# Reading an antibody interface on an AMIN-like domain

The target was an AMIN-like domain-containing (lipo)protein from Actinokineospora, possibly a single domain of it, and the binder was an antibody Fv. All structures and binding effects described here were predicted by computation, and none was measured.

Target: MTTLTALTAIRVGRHETFDRVVLDFTGPVPQVAHEFTDELISDPSGEIEWLTGSEFIQLTLQPAAAHDDAGNPTFPGPRKFRTRELANVQAVVVDGDFEGVLSVGLGLRVRTSVKVFDLASPNRLVIDVAH

Starting design: VH: QVQLVQSGAEVKKPGASVKVSCKASGYTFTDFLMSWVRQAPGQGLEWMGVIRHDGSTNYAQKLQGRVTMTTDTSTSTAYMELRSLRSDDTAVYYCARQFAWWFDVWGQGTTVTVSS VL: DIQMTQSPSSLSASVGDRVTITCRASEDVYIRLSWYQQKPGKAPKLLIYAAKIRHTGVPSRFSGSGSGTDFTLTISSLQPEDFATYYCQQGRKGSTFGQGTKLEIK

Folding the sequences together gives this model.
């Protein structure tokens, strides 16, 4: 029996030298790829997604969803929100949730270094964006 | 199961047109893009263009003016028409479901032979 | 148009070998690079998208890496069923395929 892991929360925290964005999951942390880009894309359509920021990080996660088997949202927050408490990350968007592919975009004030890694207990993906 | 089933093989003379159909099943047709890709005998894959459910298209520059892609959402079917055929248009023509920028499901291919 | 150049055009390898195929884009495609496998007489199959994400059901011996202009597909331990032609594809501006890499078993 294979259960698709589901996003349950996006948490943010400002640290001395970086902003931390955390994606919480019900199960195993998915494969993740990320890119710096000047355009975020909604999937599966491929349309440009508009978000606050001068630079962007597009994350692609699989296998993952932000809804349960009945189609109900598992992530209670808004699809798009500002992160005014952070220094570099200005906004977050869930710009894709389709057929086991989950996409999350970050709007940045400036392009800096990023670290992406997973942790357990609880299962979560961590995105640290330098100031 | 997501499936793309294409129309059968075609034999055409130079100067004619061909219209290949691609019937989709197992998913919501209007949620995805449809690309067309061709492959001449012994050659690599060549992207021809993409169509969105609203009818908008983006064609490979090489084929601008000769290709028309359409859809019929009531039958979940995509069409590709190539006009003014030449012998170097002989190829297998594939439809492919496009998820953002990648092609996750492919039709079985339609052989089009252009000979005098 | 963005040009995609694969290397090598063909190679021979033995079962169990580690095989590396490279793909270079003429301009930055970020991570919008996918890899496909095609066997004779068959449609291509998606292996990897977003440079390194394995499509559902693809064995873990297939891995992808790279960003920007330089990308690599690696088969860590070649199996008899991996005998095929491999294509990269950029998806940043329209789409462009590499010319293909034919993998033959010695």
């Amino acid at each position: 029996m294979t259960t698709l892991t589901a996003l349950t929360a996006i948490r943010v925290g400002r640290h001395e030298t970086f902003d931390r964005v955390v994606l919480d999951f019900t199960g195993p942390v998915p494969q993740v790829a990320h890119e710096f880009t000047d355009e975020l894309i909604s999937d599966p359509s491929g349309e440009i997604e508009w978000l606050t920021g001068s630079e962007f990080i597009q994350l692609t996660l699989q296998p993952a969803a932000a809804h349960d088997d009945a189609g109900n949202p598992t992530f209670p927050g808004p699809r798009k929100f500002r992160t005014r408490e952070l220094a570099n990350v200005q906004a977050v968007v869930v710009d894709g949730d389709f057929e086991g592919v989950l996409s999350v975009g970050l709007g940045l004030r400036v392009r800096t270094s990023v670290k992406v890694f997973d942790l357990a207990s609880p299962n979560r993906l961590v995105i640290d964006v330098a100031h | 199961q997501v499936q793309l089933v294409q129309s059968g093989a075609e034999v055409k003379k130079p100067g004619a047109s061909v219209k290949v159909s691609c019937k989709a099943s197992g998913y919501t047709f209007t949620d995805f893009l449809m690309s067309w890709v061709r492959q001449a005998p012994g050659q690599g894959l060549e992207w021809m263009g993409v169509i969105r459910h609203d009818g908008s298209t983006n064609y490979a520059q090489k084929l601008q003016g000769r290709v028309t892609m359409t859809t019929d959402t009531s039958t979940s079917t995509a069409y590709m028409e190539l006009r003014s055929l030449r012998s170097d248009d002989t190829a297998v023509y594939y439809c492919a479901r496009q998820f953002a920028w990648w092609f996750d499901v492919w039709g079985q291919g339609t052989t089009v032979t252009v000979s005098s | 148009d963005i040009q995609m150049t694969q290397s090598p055009s063909s190679l021979s390898a033995s079962v169990g070998d580690r095989v590396t195929i490279t793909c270079r884009a003429s301009e930055d495609v970020y991570i919008r690079l996918s890899w496909y496998q095609q066997k004779p007489g068959k449609a291509p199959k998606l292996l990897i998208y977003a440079a390194k994400i394995r499509h559902t059901g693809v064995p873990s011996r297939f891995s992808g890496s790279g960003s920007g202009t330089d990308f690599t597909l690696t088969i860590s331990s070649l199996q008899p069923e991996d005998f095929a032609t491999y294509y990269c594809q950029q998806g940043r501006k329209g789409s462009t395929f590499g010319q293909g890499t034919k993998l033959e078993i010695k």

Numbering runs sequentially along each chain. Binder residues are marked VH or VL, and unmarked residues belong to the target.

VH sat against the target's loops. VH Phe99 nestled among Asp43, Pro44, Phe98 and Val101, and VH Ala100 made a backbone hydrogen bond with Pro44. VH Arg52 and VH Arg97 formed salt bridges with Glu47 and Glu99, respectively. VL lay along the strand from Gln31 to Thr37, with VL Arg32 paired with Glu35 and VL Ile53 resting on Gln31, Ala33 and Gln62.

Each round mutated the reference, meaning the best design so far, and was judged against it.

## Round 1: VH L33F / VL R54V

The predicted consequence of VH L33F / VL R54V for complex formation was a loss. VH Leu33, in CDR-H1, had rested on Ser45, but the Fv shifted and phenylalanine only grazed Gln31 and Gln62. In CDR-L2, the backbone hydrogen bond from VL position 54 to Gln31 disappeared. Either mutation could have caused the move, and the starting design remained the reference.

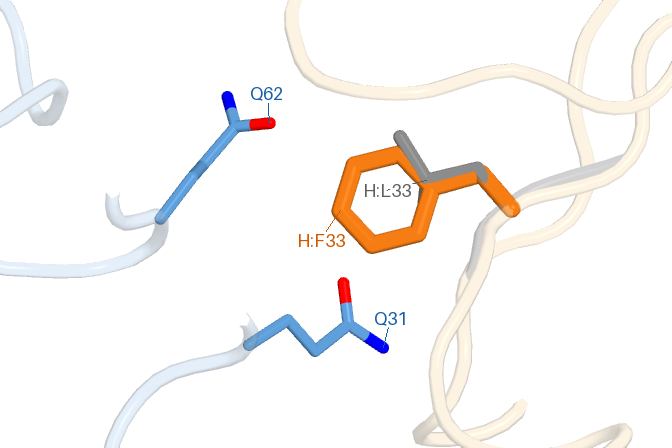
VH L33F near Gln31 and Gln62, with the old side chain gray, the new one orange and target residues blue. The close-ups each come from a single predicted structure, whose polar contacts are dashed; the description keeps to bonds found in a majority of the models.

## Round 2: VH D31V / VL I53W

I'd call VH D31V / VL I53W a heavy loser for predicted binding. VH Asp31 had touched Phe98, and VL Ile53 had lain against the strands around Ala33. The variant had no reliable placement, so its contacts could not be read. Tryptophan may have been too bulky for the space isoleucine occupied.

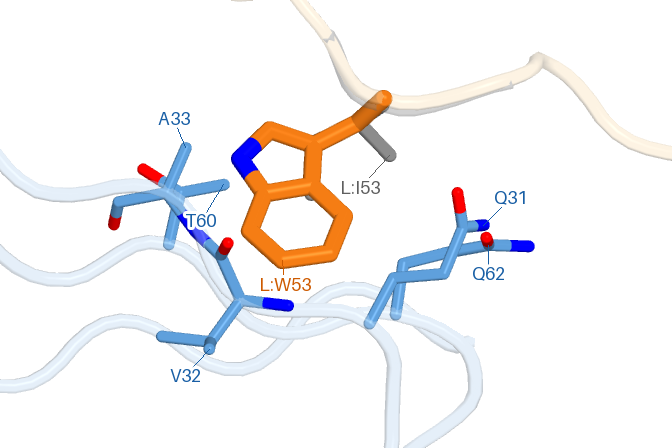
VL I53W overlaid beside Gln31, Ala33 and Gln62.

## Round 3: VL Y30F / VL I53M

The modelled interaction of the VL Y30F / VL I53M variant lost strength against the reference. VL Tyr30, in CDR-L1, had covered Glu35 and Thr37, whereas phenylalanine landed on Pro44 and Phe98. VL Met53 moved to Thr37, Ile41 and Gln58. Dropping a hydroxyl and exchanging a branched side chain for a flexible one look conservative, yet together they repositioned the Fv.

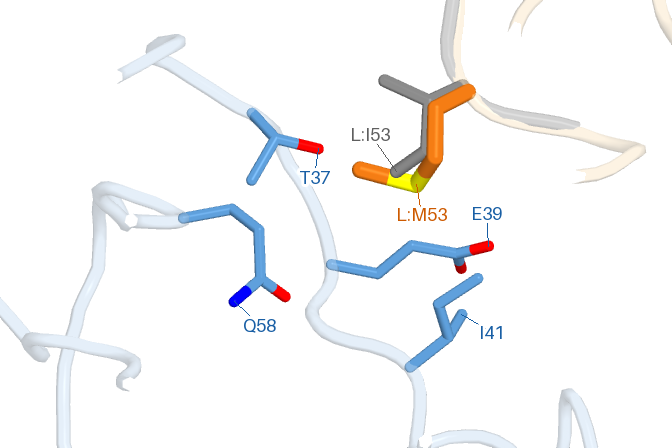
VL I53M with Thr37, Ile41 and Gln58.

## Round 4: VH L33E / VH F99Y

Predicted binding with VH L33E / VH F99Y worsened sharply. No dependable complex emerged to replace the contacts of VH Leu33 with Ser45 and of VH Phe99, in CDR-H3, with the patch around Phe98. Glutamate may have been repelled by nearby Asp43 and Glu47, although the tyrosine's share could not be separated.

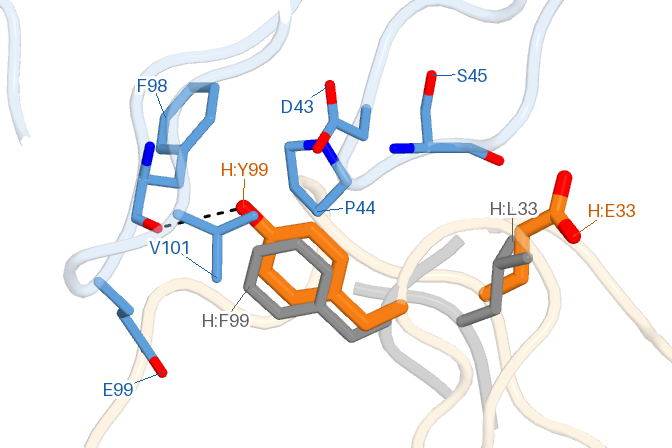
VH L33E / VH F99Y with Asp43, Pro44, Ser45 and Phe98.

## Round 5: VH F32S / VL R54I

VH F32S / VL R54I weakened computed binding. VH Ser32 still touched Pro44, VL Ile54 kept the backbone hydrogen bond to Gln31, and framework residue VL Tyr49 gained contact with Gln62. These contacts did not explain the decline, though serine offers proline much less nonpolar surface than a ring does.

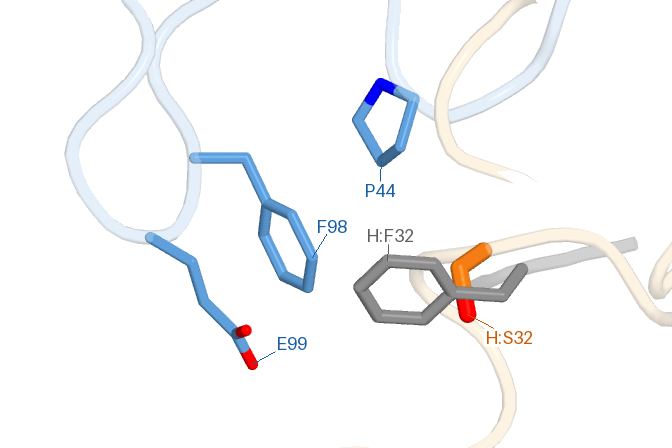
VH F32S near Pro44, Phe98 and Glu99.

## Round 6: VH H53K / VL I53L

VH H53K / VL I53L likely favored complex formation, and it became the reference. VL Leu53 kept Gln31 and Ala33 while trading Gln62 for Val32 and Thr60. Leucine branches farther from the backbone than isoleucine, which may have suited this surface. In CDR-H2, VH His53 had made no lasting contact, and lysine brought a complementary charge just within reach of Glu47.

Neither mutation could be credited alone. The gain came despite lost hydrogen bonds from VL Arg54 to Gln31 and from VL Thr56 to Gln62.

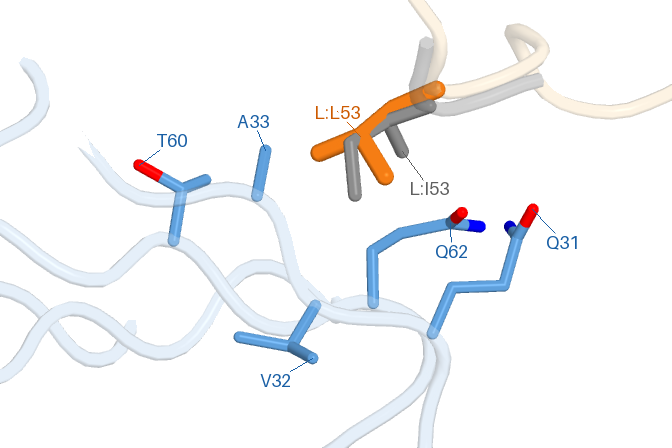
VL I53L among Gln31, Val32, Ala33, Thr60 and Gln62.

## Round 7: VH D31M / VH F99Y

For predicted complex formation, VH D31M / VH F99Y made essentially no difference, and it was not carried forward. VH Met31 touched Pro44 where aspartate had touched Phe98. VH Tyr99 kept the phenylalanine's packing and added a hydrogen bond to the Phe98 backbone. Tyrosine could therefore fit here, which cast more suspicion on the glutamate in round 4, although the backgrounds differed.

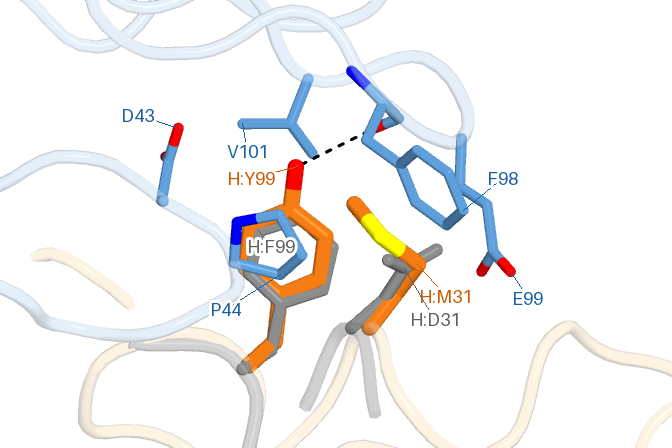
VH D31M / VH F99Y with Asp43, Pro44, Phe98 and Val101.

## Round 8: VH F99L / VL Y30H

I'd count VH F99L / VL Y30H as a major setback for predicted binding. The variant could not be placed with confidence. Leucine lacks the broad, flat face that both phenylalanine and tyrosine had presented to Pro44 and Phe98, which is a plausible cause. Histidine also replaced the VL tyrosine lying on Glu35, so the blame may have been shared.

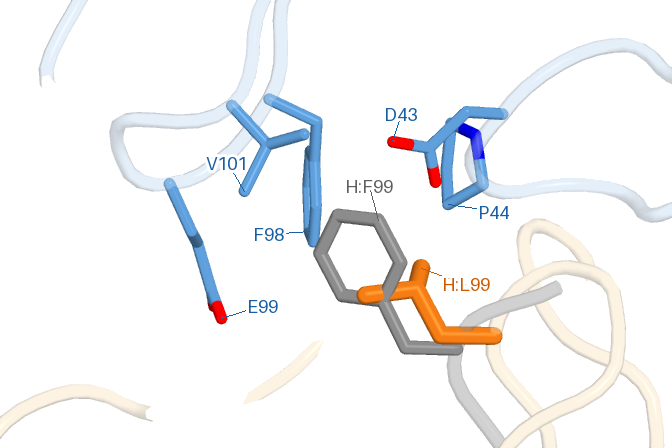
VH F99L beside Asp43, Pro44, Phe98 and Val101.

## Round 9: VH Q98W / VL K52M

The VH Q98W / VL K52M variant made a weaker modelled interaction than the reference. VH Trp98 only brushed Pro44, as glutamine had. VL Met52 still lay on Ala33 but lost the lysine's hydrogen bond to the Val32 backbone. Methionine has similar reach but no side-chain donor, so that missing bond may have contributed.

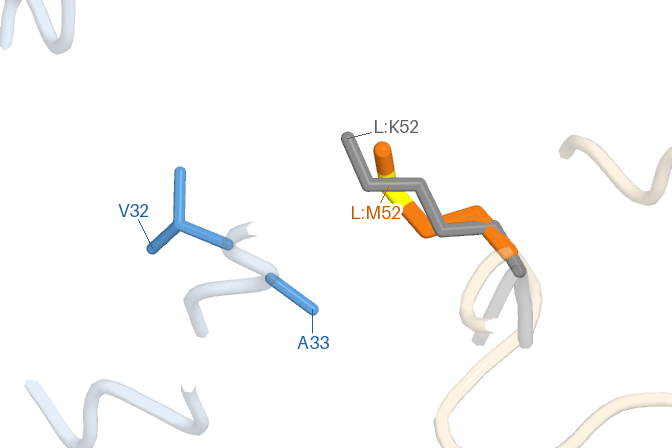
VL K52M next to Val32 and Ala33.

## Round 10: VL A50W / VL T56S

With VL A50W / VL T56S, predicted binding fell steeply. In CDR-L2, VL Ala50 had lightly touched Ala33, and VL Thr56 had skimmed Gln62. The Fv now sat differently, with tryptophan on Ile41, Asp43 and Thr60 and serine making no persistent contact. The large ring may have found its new partners by displacing a better arrangement.

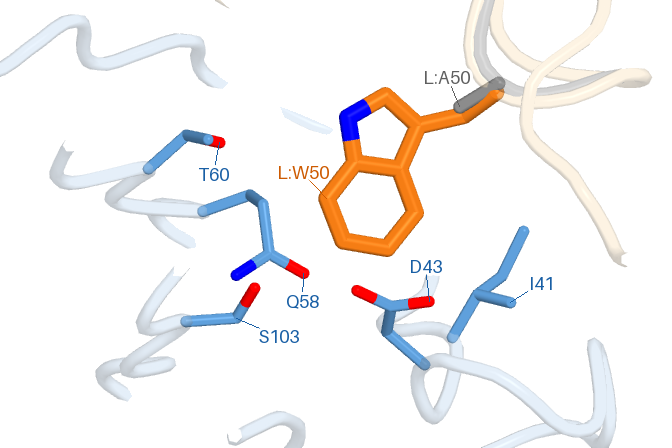
VL A50W with Ile41, Asp43 and Thr60.

## Round 11: VL R32Q / VL A50S

VL R32Q / VL A50S greatly weakened computed binding and left no credible pose. VL Arg32 had packed against Glu35, formed a salt bridge with it and hydrogen-bonded to Thr37. Neutral glutamine cannot supply that charge pairing, while serine added a polar group beside Ala33. The lost charge seemed the likelier cause, but it was not tested alone.

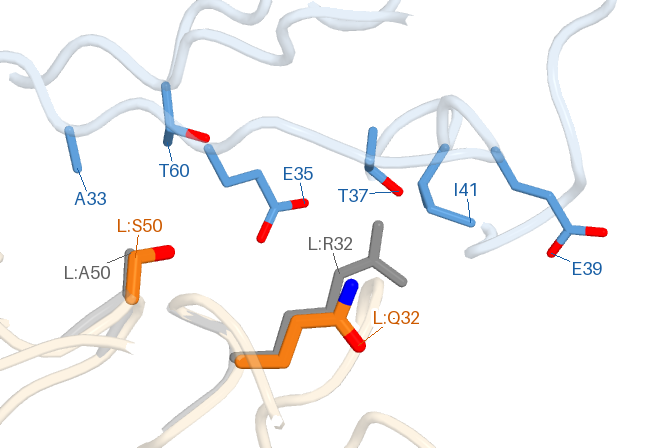
VL R32Q / VL A50S overlaid near Ala33, Glu35 and Thr37.

## Round 12: VH L33V / VH R97N

VH L33V / VH R97N likely disfavored complex formation. The salt bridge from VH Arg97 to Glu99 vanished, and the shorter, uncharged asparagine found no steady partner. The Fv moved, putting VH Val33 on Gln31, where leucine had contacted Ser45. Since VH Asp104 had also lain near Glu99, the arginine may have been offsetting repulsion between those acids.

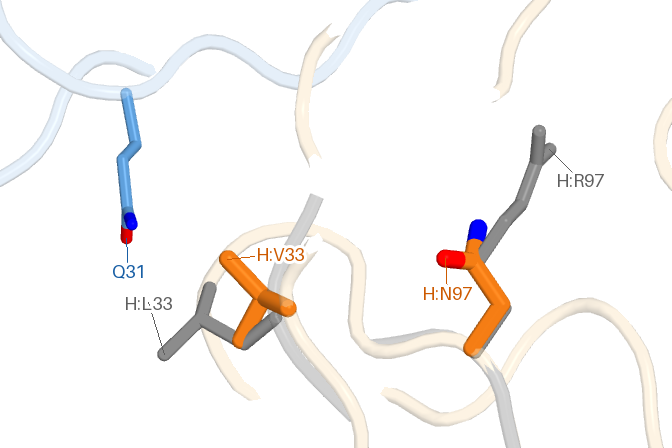
VH L33V / VH R97N, shown with Gln31.

## Round 13: VL Y30R / VL G94L

VL Y30R / VL G94L brought a predicted gain in complex formation and became the reference. VL Tyr30 had by then packed only on Glu35. Arginine lay across Glu35 and Thr37, forming a salt bridge with the former and a hydrogen bond with the latter. Meanwhile, VL Arg32 gave up its hydrogen bond to Thr37, and VL Ile31 lost its backbone bond to Glu35.

VL position 94, in CDR-L3, had no stable target contact before or after. The contacts thus pointed to the arginine, though an indirect effect of the leucine remained possible.

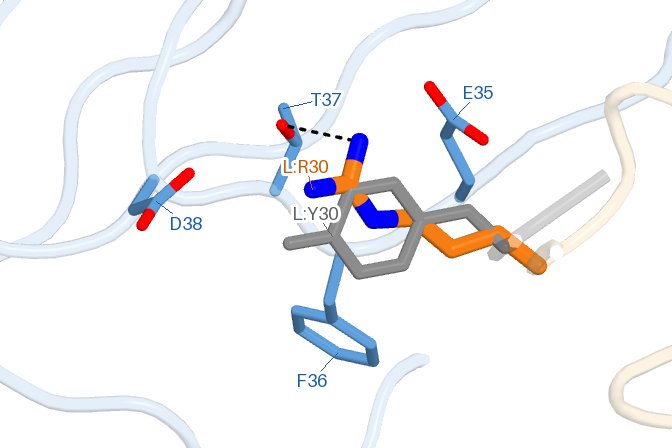
VL Y30R beside Glu35, Phe36, Thr37 and Asp38.

## Round 14: VH Q98D / VL L53K

I'd judge VH Q98D / VL L53K a severe loss for predicted binding. No trustworthy complex was obtained. Lysine put a charge where VL Leu53 had rested on the uncharged Gln31, Val32, Ala33 and Thr60. Aspartate replaced a glutamine at the edge of Pro44, bringing negative charge toward an acidic loop. Either mismatch could have been responsible.

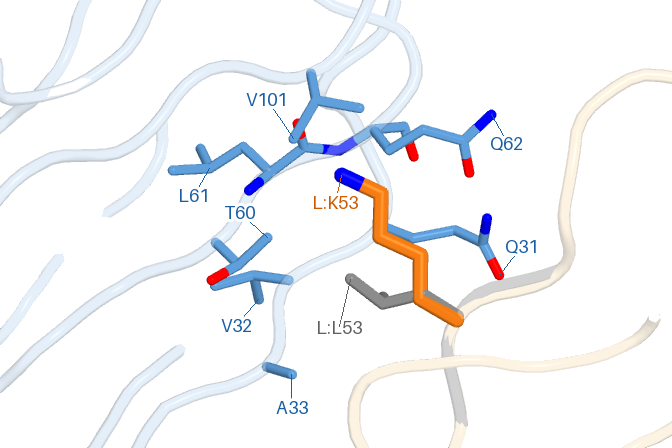
VL L53K overlaid among Gln31, Val32, Ala33 and Thr60.

## Round 15: VL R30K / VL L53N

The modelled interaction of VL R30K / VL L53N was far weaker than that of the reference. The Fv changed position, with VL Lys30 leaving Glu35 and Thr37 for Pro44 and Phe98. VL Asn53 abandoned the leucine's site and scarcely reached Thr37 and Gln58. Keeping a positive charge did not preserve the pose, perhaps because lysine lacks arginine's broad hydrogen-bonding head, or because the leucine's packing was gone.

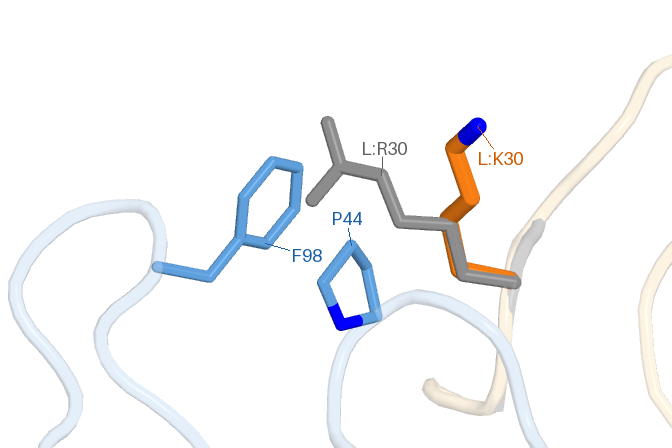
VL R30K with Pro44 and Phe98.

## Round 16: VH A100L / VL I31R

Expected binding with VH A100L / VL I31R deteriorated badly, and the variant had no convincing placement. VH Ala100 had hydrogen-bonded to Pro44 backbone to backbone, a close approach that leucine might obstruct. VL Ile31 had covered Ala33, His34 and Glu35, and arginine may have fitted there poorly despite the nearby acid.

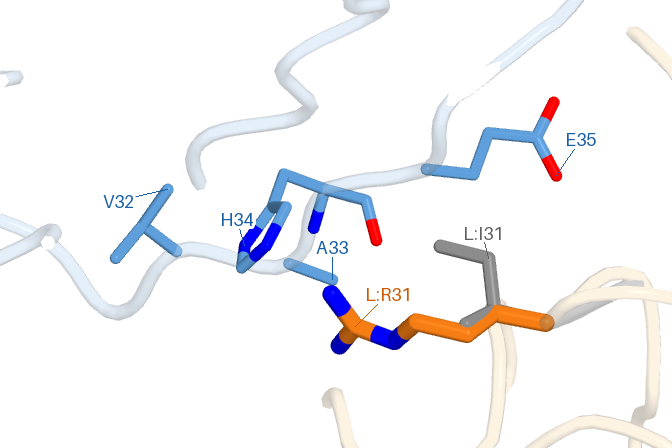
VL I31R overlaid along Val32, Ala33, His34 and Glu35.

## The final design

The best design came from round 13 and carried VH H53K and VL Y30R/I53L/G94L. Its predicted binding was far better than that of the start, and its interface was modelled with confidence.

Final design: VH: QVQLVQSGAEVKKPGASVKVSCKASGYTFTDFLMSWVRQAPGQGLEWMGVIRKDGSTNYAQKLQGRVTMTTDTSTSTAYMELRSLRSDDTAVYYCARQFAWWFDVWGQGTTVTVSS VL: DIQMTQSPSSLSASVGDRVTITCRASEDVRIRLSWYQQKPGKAPKLLIYAAKLRHTGVPSRFSGSGSGTDFTLTISSLQPEDFATYYCQQGRKLSTFGQGTKLEIK

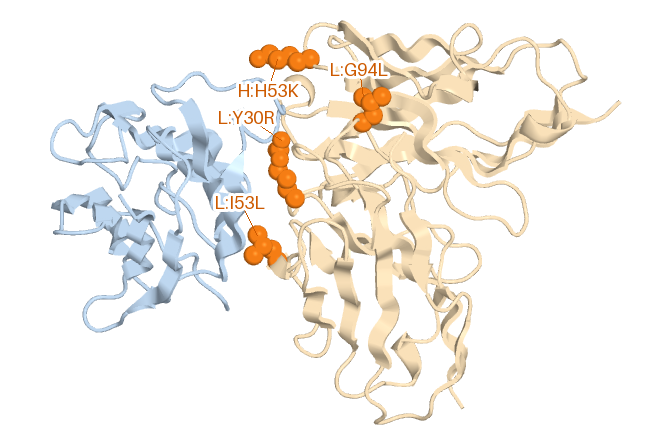
The whole final complex, with the target pale blue, the binder pale orange and side chains that differ from the start as orange spheres.

## What the predictions favored

Because mutations came in pairs, these preferences remained inferences. On the loop side, the predictions favored an aromatic ring at VH position 99 against Asp43, Pro44, Phe98 and Val101, with small VH Ala100 allowing backbone contact. VH Phe32 and VH Leu33 covered Pro44 and Ser45, while VH Trp101 and VH Trp102 packed on Ile41 and Val101.

Along the strands, they favored branched aliphatic side chains, namely VL Leu53 and VL Ile31 around Ala33, together with a hydrogen-bond donor at VL position 52 for the Val32 backbone. Positive charge worked best facing an acid, with VL Arg30 and VL Arg32 at Glu35 and VH Arg97 at Glu99.

The changes to avoid were tryptophan at VL positions 50 and 53, polar or charged replacements at the aliphatic sites, added acids near the acidic loops, and removal of those paired arginines. New contacts were poor evidence of progress when the Fv had moved to make them, since every such repositioning came with weaker predicted binding.